# Designing an antibody against a DUF1508 protein

The target is a DUF1508 domain-containing protein from Comamonadaceae, and the sequence used here may be one domain of it.

Target sequence: MTQPIELLVVEPAPGSFVWRLLLTDDQGGNARVLRMAPDPADSYEEALASGQAALHSEIRRHAAPAS

Starting antibody Fv: VH: QVQLVQSGAEVKKPGSSVKVSCKASGGTFDDYVIGWVRQAPGQGLEWVGSVDLLSGKANYARKFQGRVTITADKSSNIAYMELTSLRFEDTAVYYCARRRVGPDLGGPFGATNTLDVWGQGTTVTVSS VL: QSALTQPPSASGSPGQSVTISCTGTYNENDDDFYVSWYQQHAGKVPKLMIFEVNKRPSGVPDRFSGSKSGNTASLTVSGLQAEDEADYYCSSYAYSEKAIVFGGGTKLTVL

Folding the sequences together gives this model.
Amino acid sequence: MTQPIELLVVEPAPGSFVWRLLLTDDQGGNARVLRMAPDPADSYEEALASGQAALHSEIRRHAAPAS
Amino acid sequence: QVQLVQSGAEVKKPGSSVKVSCKASGGTFDDYVIGWVRQAPGQGLEWVGSVDLLSGKANYARKFQGRVTITADKSSNIAYMELTSLRFEDTAVYYCARRRVGPDLGGPFGATNTLDVWGQGTTVTVSS
Amino acid sequence: QSALTQPPSASGSPGQSVTISCTGTYNENDDDFYVSWYQQHAGKVPKLMIFEVNKRPSGVPDRFSGSKSGNTASLTVSGLQAEDEADYYCSSYAYSEKAIVFGGGTKLTVL
């Protein structure tokens, strides 16, 4: 069973935006960070775009063919 | 166990360039960012910059922008730091370190300043 | 400036507790002041002792602990042993610089 991956963008300092990928269960509990941006973006839109790319990469890894 | 093994000591003249390598063994670079930290004789630790293997994006400390290039070759598990226009003040031990940005190291997430695995260091001496 | 300030030295006798401070520029959101601590014996590579303020990597003794209050993080070494004599560096992320920053280091002496 695959846990859903959620993308969030947070603003830890004014004008600094960091994407995070979270794993949560189907009941919305036990969230944990799967990956986060190492360095911030200068806009919400840039962080969101980078986070979406990272999200797609993580979805592909979880969808890899069974051996 | 992940280990980072760096290239050997270098002696360079002012104005030249140095390229230090950092090879991961016992693991992969797939989920990590490799950072570089230097330490001049008798001095503290100083951040140089890093490269994110997922995005390919590098970031450099302001002091080094324009003189440093940090890259990685995922197929060989080697990261590189190249510093140009060397000065006497660049004499230091240069460390590579794995920068955690995902789950693990006892925690499910990290602040971006967690350097959990360190290379042995590469001494770069700038001398005429 | 995002500099981290540490005392240049600290000392204690075997069995005592010593606390090393690390003070940064106050951030608007204290929740994002995450500090890691590194131990470096003379001539050796740094070793991660504490991450995310108060978490220990596997293999680090529980006599090493971390905490923070406001813009000041603290490393506490309890049950001080001779082998704890080393330099200790704090580190945080400076968002304005898009860079990791280190404190100047504290030389811990065991008397």

The site centres on the target loop from Pro38 to Asp42, flanked by strand residues such as Arg35 and a helix bearing Ala54 and Arg61. Antibody residues are marked HC (heavy chain) or LC (light chain), and unmarked residues are the target's. Numbering is sequential along each chain.

No design here has been made or tested, so all structures and outcomes are predictions. Each trial modifies the parent, meaning the best design so far.

## The heavy-chain loops around Arg35 and Pro38

Trial 1. HC Ser50 grazes Asp39, while HC Arg99 forms a salt bridge with it and both packs against and hydrogen-bonds to Pro38. What does HC S50G/R99Y do?

Prediction: The pair is strongly deleterious, leaving no reliable binding pose. Tyrosine cannot replace the charge facing Asp39, a plausible cause, although neither substitution is isolated.

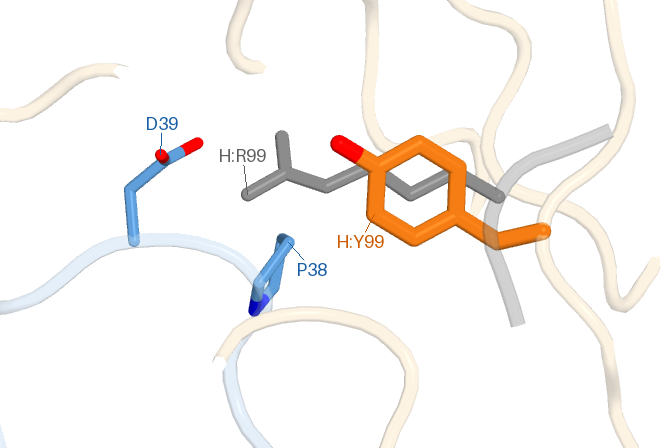
HC R99Y on the parent's pose near Pro38 and Asp39, with the old side chain gray, the new one orange and target residues blue. In every panel, a dashed line is a polar contact in that particular model; the text follows the consensus of the predictions, so the two can differ.

Trial 2. HC Asp52 pairs with Arg35 and rests on Pro38, and HC Gly110 brushes Met36. How does HC D52W/G110T fare?

Prediction: The modelled interaction gets weaker. The tryptophan lies against Trp19 and Pro38, and the threonine still only brushes Met36. Aromatic packing may not repay the lost salt bridge.

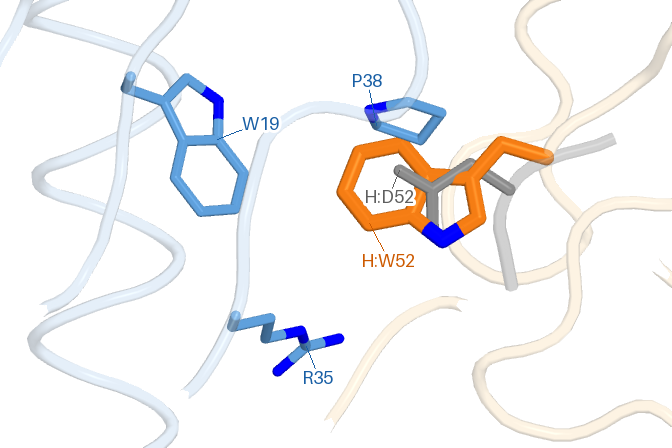
HC D52W with Trp19, Arg35 and Pro38.

Trial 3. HC Val101 sits against Met36 and Pro38. What follows from HC V101Y?

Prediction: It is predicted to be deleterious. The tyrosine only skims Arg35 and Met36, and HC Thr112 loses its packing against Pro38. The ring is probably too large for this space.

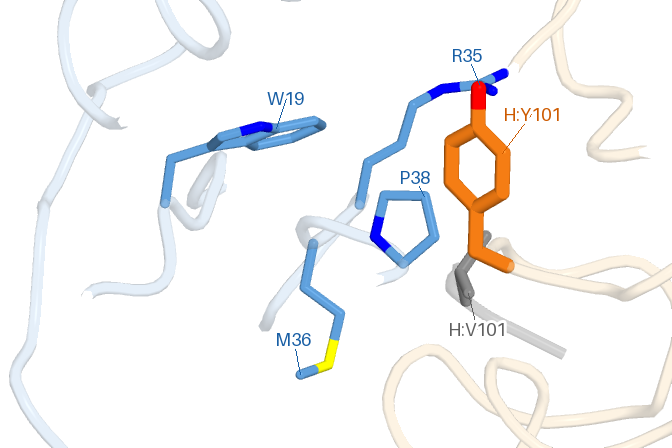
HC V101Y beside Arg35, Met36 and Pro38.

Trial 4. HC Leu54 contacts Arg35 and Ala54. What is the effect of HC L54I?

Prediction: The substitution is neutral, and the parent stays. Isoleucine contacts Arg35 and Ser57, while LC Tyr93 loses its packing against Asp39. The similarly sized hydrophobic side chains seem to serve about equally.

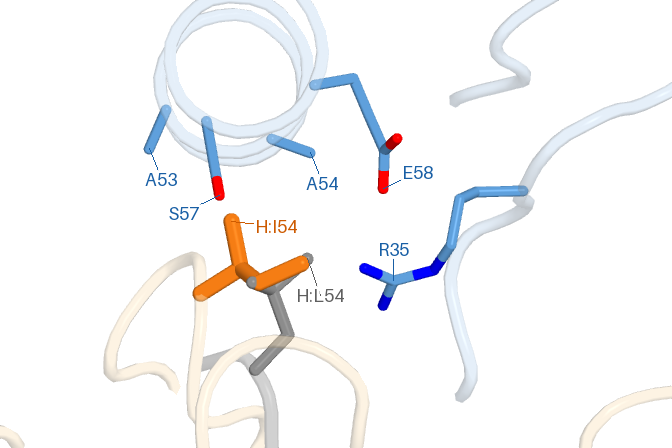
HC L54I with Arg35, Ala54 and Ser57.

Trial 5. HC Val101 meets Met36 and Pro38, and HC Pro103 just reaches Val33. What happens with HC V101K/P103L?

Prediction: The modelled interaction gets much weaker, and no dependable complex emerges. A charge at a hydrophobic contact, the loss of a loop-stiffening proline, or both could be responsible.

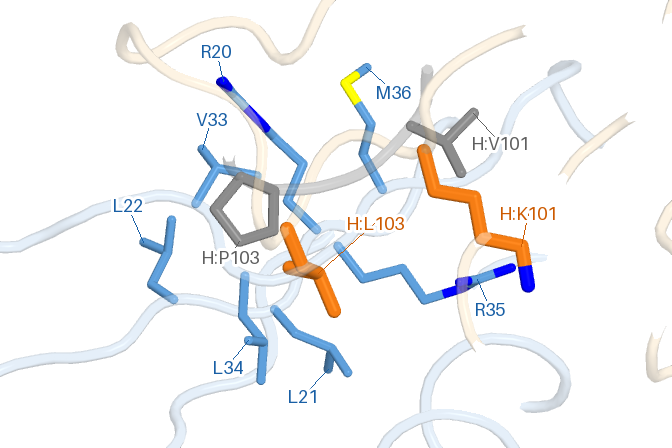
HC V101K/P103L on the parent's pose near Val33, Arg35 and Met36.

## The light chain at Pro40 and Asp42

Trial 6. LC Tyr95 lies against Pro12 and Pro40, while LC Lys98 touches Pro40 and pairs with Asp42. How does LC Y95K/K98R fare?

Prediction: The pair is predicted to be beneficial and becomes the parent. LC Lys95 makes no lasting contact, but LC Arg98 keeps both of its predecessor's contacts and adds a hydrogen bond to Ser16. Elsewhere, HC Lys74 hydrogen-bonds to Ser57 and HC Phe109 meets Ala13. Arginine's ability to engage several partners may explain the gain, though either substitution could contribute.

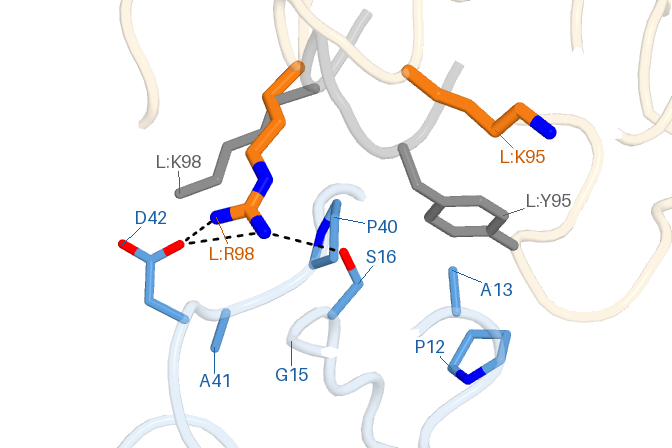
LC Y95K/K98R with Pro12, Ser16, Pro40 and Asp42.

## The central loop and its flanks

Trial 7. In this parent, HC Asp52 rests on Pro38 without a steady salt bridge to Arg35. What does HC D52N do?

Prediction: It is strongly deleterious, with no trustworthy pose. Asparagine keeps roughly the same shape, so the negative charge probably matters, although the parent's contacts do not show why.

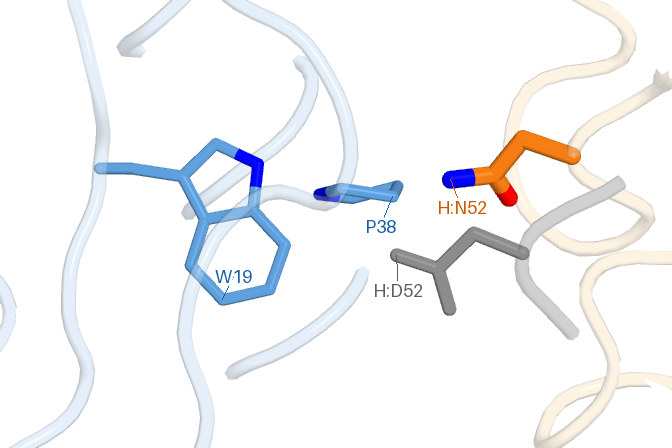
HC D52N beside Trp19 and Pro38.

Trial 8. HC Tyr32 has no persistent target contact. What follows from HC Y32R?

Prediction: The modelled interaction gets weaker. The arginine sits near Arg61, where like charges may repel. HC Leu54 also loses Glu58 and HC Phe109 loses Ala13, suggesting that the tyrosine helps position the binding loops.

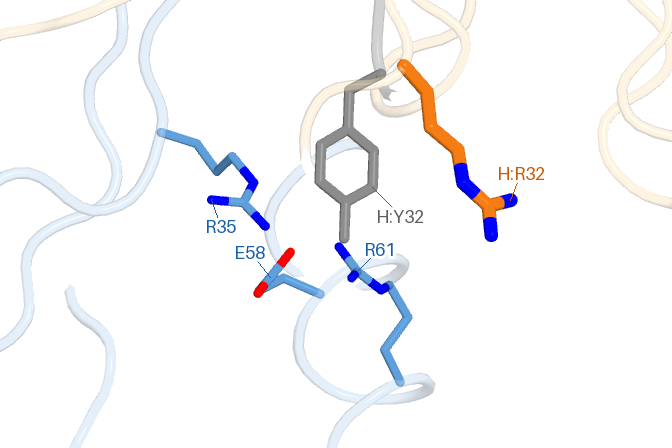
HC Y32R with Arg35, Glu58 and Arg61.

Trial 9. HC Leu54 now touches Arg35, Ala54, Ser57 and Glu58, and LC Arg98 engages Ser16, Pro40 and Asp42. What about HC L54A/LC R98F?

Prediction: Together they are deleterious. Alanine retains only Ala54 and phenylalanine only Pro40. HC Asp52 regains its bridge to Arg35, but the lost packing and polar bonds apparently outweigh it.

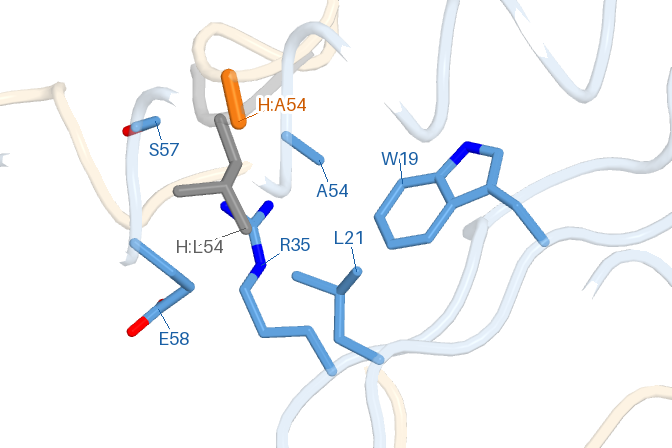
HC L54A with Arg35, Ala54, Ser57 and Glu58.

Trial 10. HC Tyr32 lacks a steady partner on the target, and HC Asp52 touches Pro38. How does HC Y32R/D52G fare?

Prediction: The modelled interaction gets far weaker, with no convincing pose. The arginine is already unfavorable alone, and removing the aspartate probably compounds the damage.

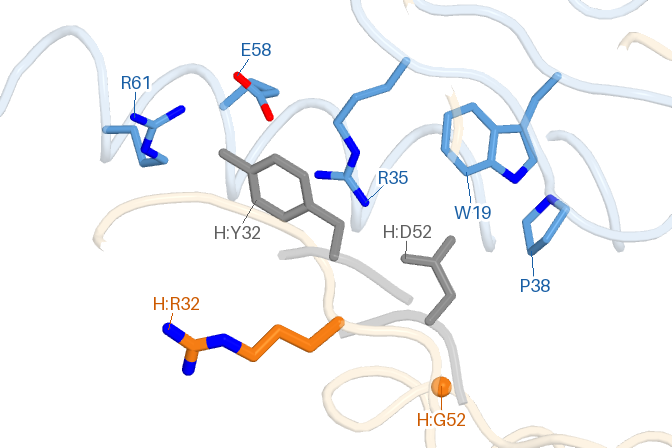
HC Y32R/D52G near Arg35, Pro38 and Arg61.

Trial 11. HC Ser55 touches the target's Ser50, while LC Tyr93 hydrogen-bonds to Asp39 and lies against it and Pro40. What does HC S55F/LC Y93V do?

Prediction: The pair is strongly deleterious, and the antibody cannot be placed reliably. Valine lacks the hydroxyl that serves Asp39, and phenylalanine may crowd the helix; either could be the cause.

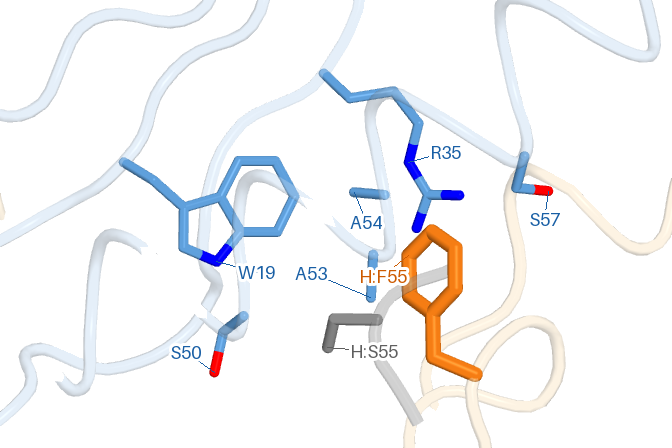
HC S55F near the target's Ser50, Ala53 and Ala54.

Trial 12. HC Asp52 meets Pro38, and LC Arg98 holds Ser16, Pro40 and Asp42. What is the effect of HC D52V/LC R98H?

Prediction: The modelled interaction is much weaker, without a credible pose. Valine removes one charge and the mostly neutral histidine another, which may loosen two parts of the interface at once.

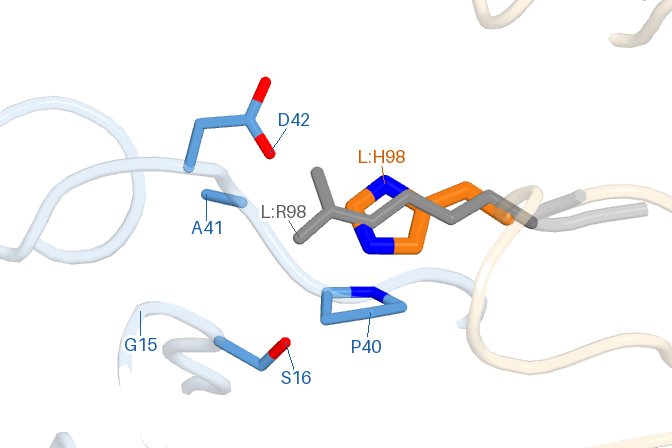
LC R98H with Ser16, Pro40 and Asp42.

Trial 13. HC Asp52 contacts Pro38, and HC Gly107 grazes Arg20. What happens with HC D52E/G107M?

Prediction: This combination is predicted to be strongly deleterious. Glutamate still touches Pro38, methionine finds no stable partner, and HC Leu54 and HC Lys74 lose their hydrogen bonds to Ser57. The longer acid may fit poorly, or the loop may need glycine's flexibility.

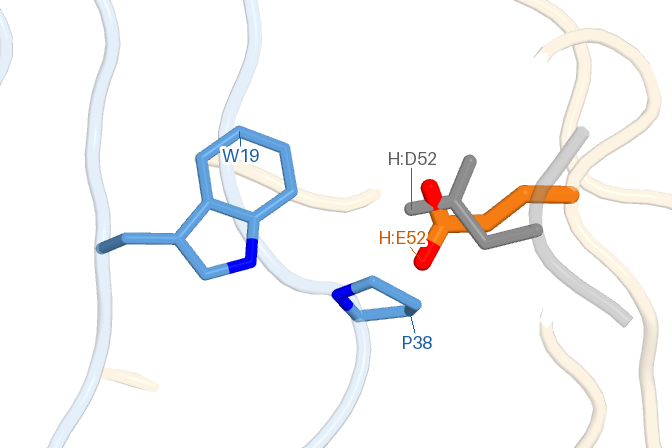
HC D52E beside Trp19 and Pro38.

Trial 14. With HC Asp52 on Pro38 and LC Arg98 on Ser16, Pro40 and Asp42, how does HC D52Y/LC R98K fare?

Prediction: The modelled interaction gets much weaker. Tyrosine meets Trp19 and Pro38, while lysine keeps only the Asp42 bridge. HC Asp30 gains a bridge to Arg61, but HC Leu54 and HC Ser55 lose helix contacts, perhaps because the ring displaces their loop.

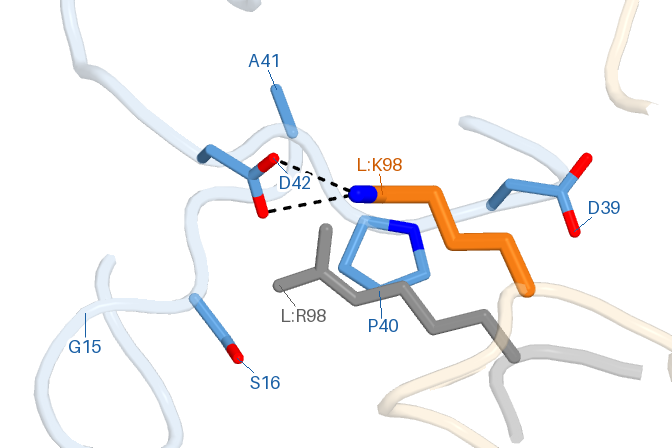
LC R98K with Ser16, Pro40 and Asp42.

Trial 15. HC Tyr32 makes no sustained target contact. What does the uncharged substitution HC Y32L do?

Prediction: It is deleterious. Leucine has no steady contact either. HC Gly107 gains a backbone hydrogen bond to Arg20, but HC Asp52 loses Pro38, and HC Leu54 loses Arg35 and its bond to Ser57. This again suggests a supporting role for the tyrosine.

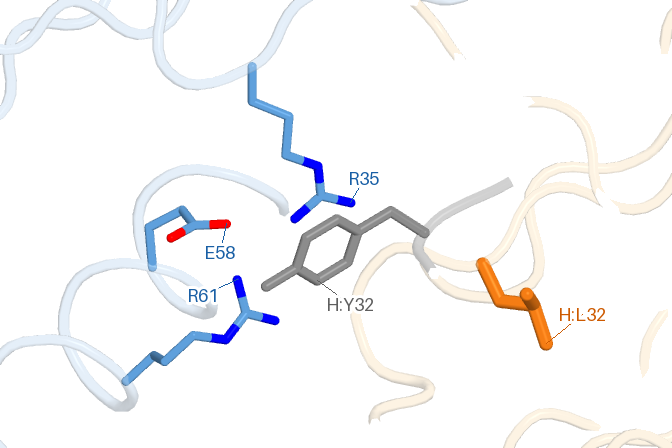
HC Y32L near Arg35, Glu58 and Arg61.

Trial 16. HC Ser50 lightly touches Asp39, and HC Tyr32 has no regular target partner. What follows from HC Y32G/S50I?

Prediction: The pair is strongly deleterious and yields no reliable complex. Glycine may remove loop support, while isoleucine may crowd Asp39.

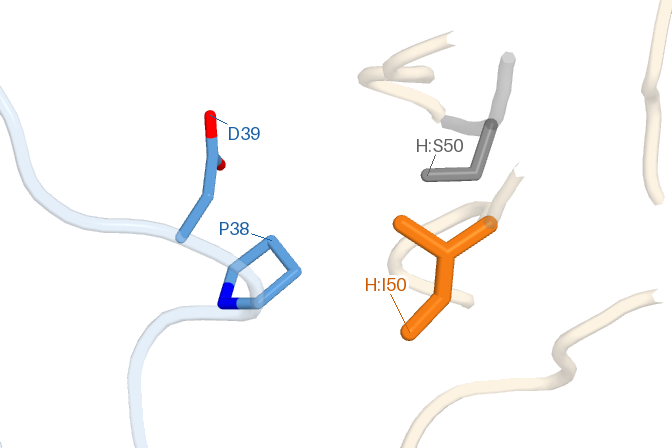
HC S50I beside Pro38 and Asp39.

## The helix from Ala54 to Arg61

Trial 17. HC Leu54 lies against Arg35, Ala54, Ser57 and Glu58, and its backbone hydrogen-bonds to Ser57. What does HC L54P do?

Prediction: The modelled interaction gets stronger, and this design becomes the parent. Proline keeps only Arg35 and Ala54, but HC Asp52 regains its Arg35 bridge, the HC Asp31 backbone hydrogen-bonds to Arg35, and HC Asp30 pairs with Arg61. Proline may hold the loop in a shape that seats these aspartates better.

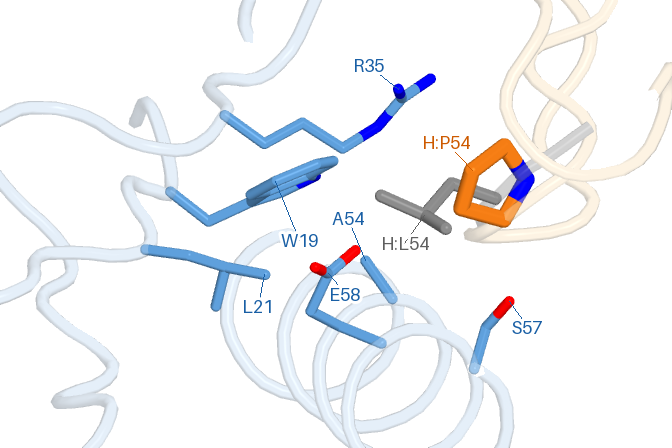
HC L54P with Arg35, Ala54, Ser57 and Glu58.

Trial 18. HC Thr28 skims Arg61, and HC Asn113 has no lasting target contact. How does HC T28W/N113K fare?

Prediction: The pair is predicted to be strongly deleterious. Tryptophan lies against Arg61, and lysine hydrogen-bonds to the Pro38 backbone. However, HC Asp30 switches from Arg61 to Arg60, HC Asp31 nears the like-charged Glu58, LC Tyr93 loses packing against Asp39, and LC Arg98 loses a bond to the Gly15 backbone. The new contacts may come at the expense of the wider fit.

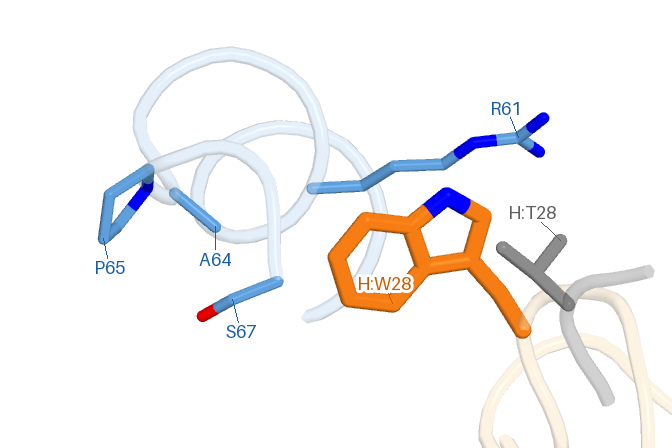
HC T28W near Arg61, Ala64 and Pro65.

## The whole interface

The best design comes from trial 17 and carries HC L54P and LC Y95K/K98R. Its modelled interaction is much stronger than the starting design's, with moderate confidence in the interface.

Final sequence: VH: QVQLVQSGAEVKKPGSSVKVSCKASGGTFDDYVIGWVRQAPGQGLEWVGSVDLPSGKANYARKFQGRVTITADKSSNIAYMELTSLRFEDTAVYYCARRRVGPDLGGPFGATNTLDVWGQGTTVTVSS VL: QSALTQPPSASGSPGQSVTISCTGTYNENDDDFYVSWYQQHAGKVPKLMIFEVNKRPSGVPDRFSGSKSGNTASLTVSGLQAEDEADYYCSSYAKSERAIVFGGGTKLTVL

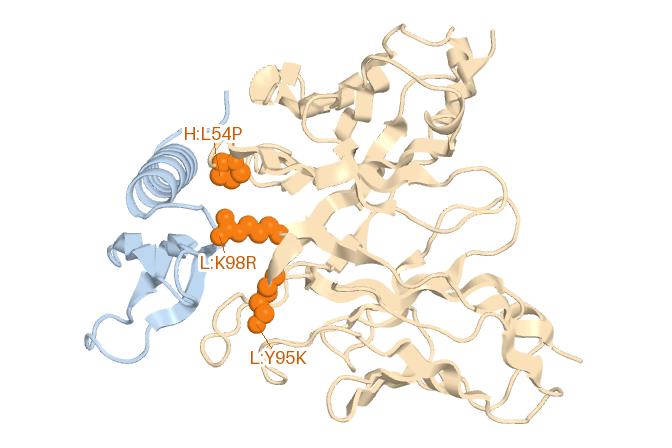
The final complex, with the target pale blue, the antibody pale orange and the substituted side chains as orange spheres.

The predictions favor a binder that surrounds the target's central loop. HC Val33 and HC Val101 offer compact hydrophobic surfaces to Pro38, while HC Arg99 and LC Tyr93 give Asp39 a positive charge and a hydroxyl. Arginine at LC 98 links Asp42 with Gly15 and Ser16, and the HC Phe109 ring covers a patch that includes Pro12, Val18 and Pro40.

Toward Arg35 and Arg61, they favor aspartates at HC 30, 31 and especially 52, where every variant tried fares worse. Proline is preferred at HC 54, and tyrosine at HC 32 despite its lack of steady contact.

They argue against bulk at HC 101 and positive charge near Arg61. On the less direct evidence of paired substitutions, they also disfavor removing the polar partners of Asp39 and Asp42.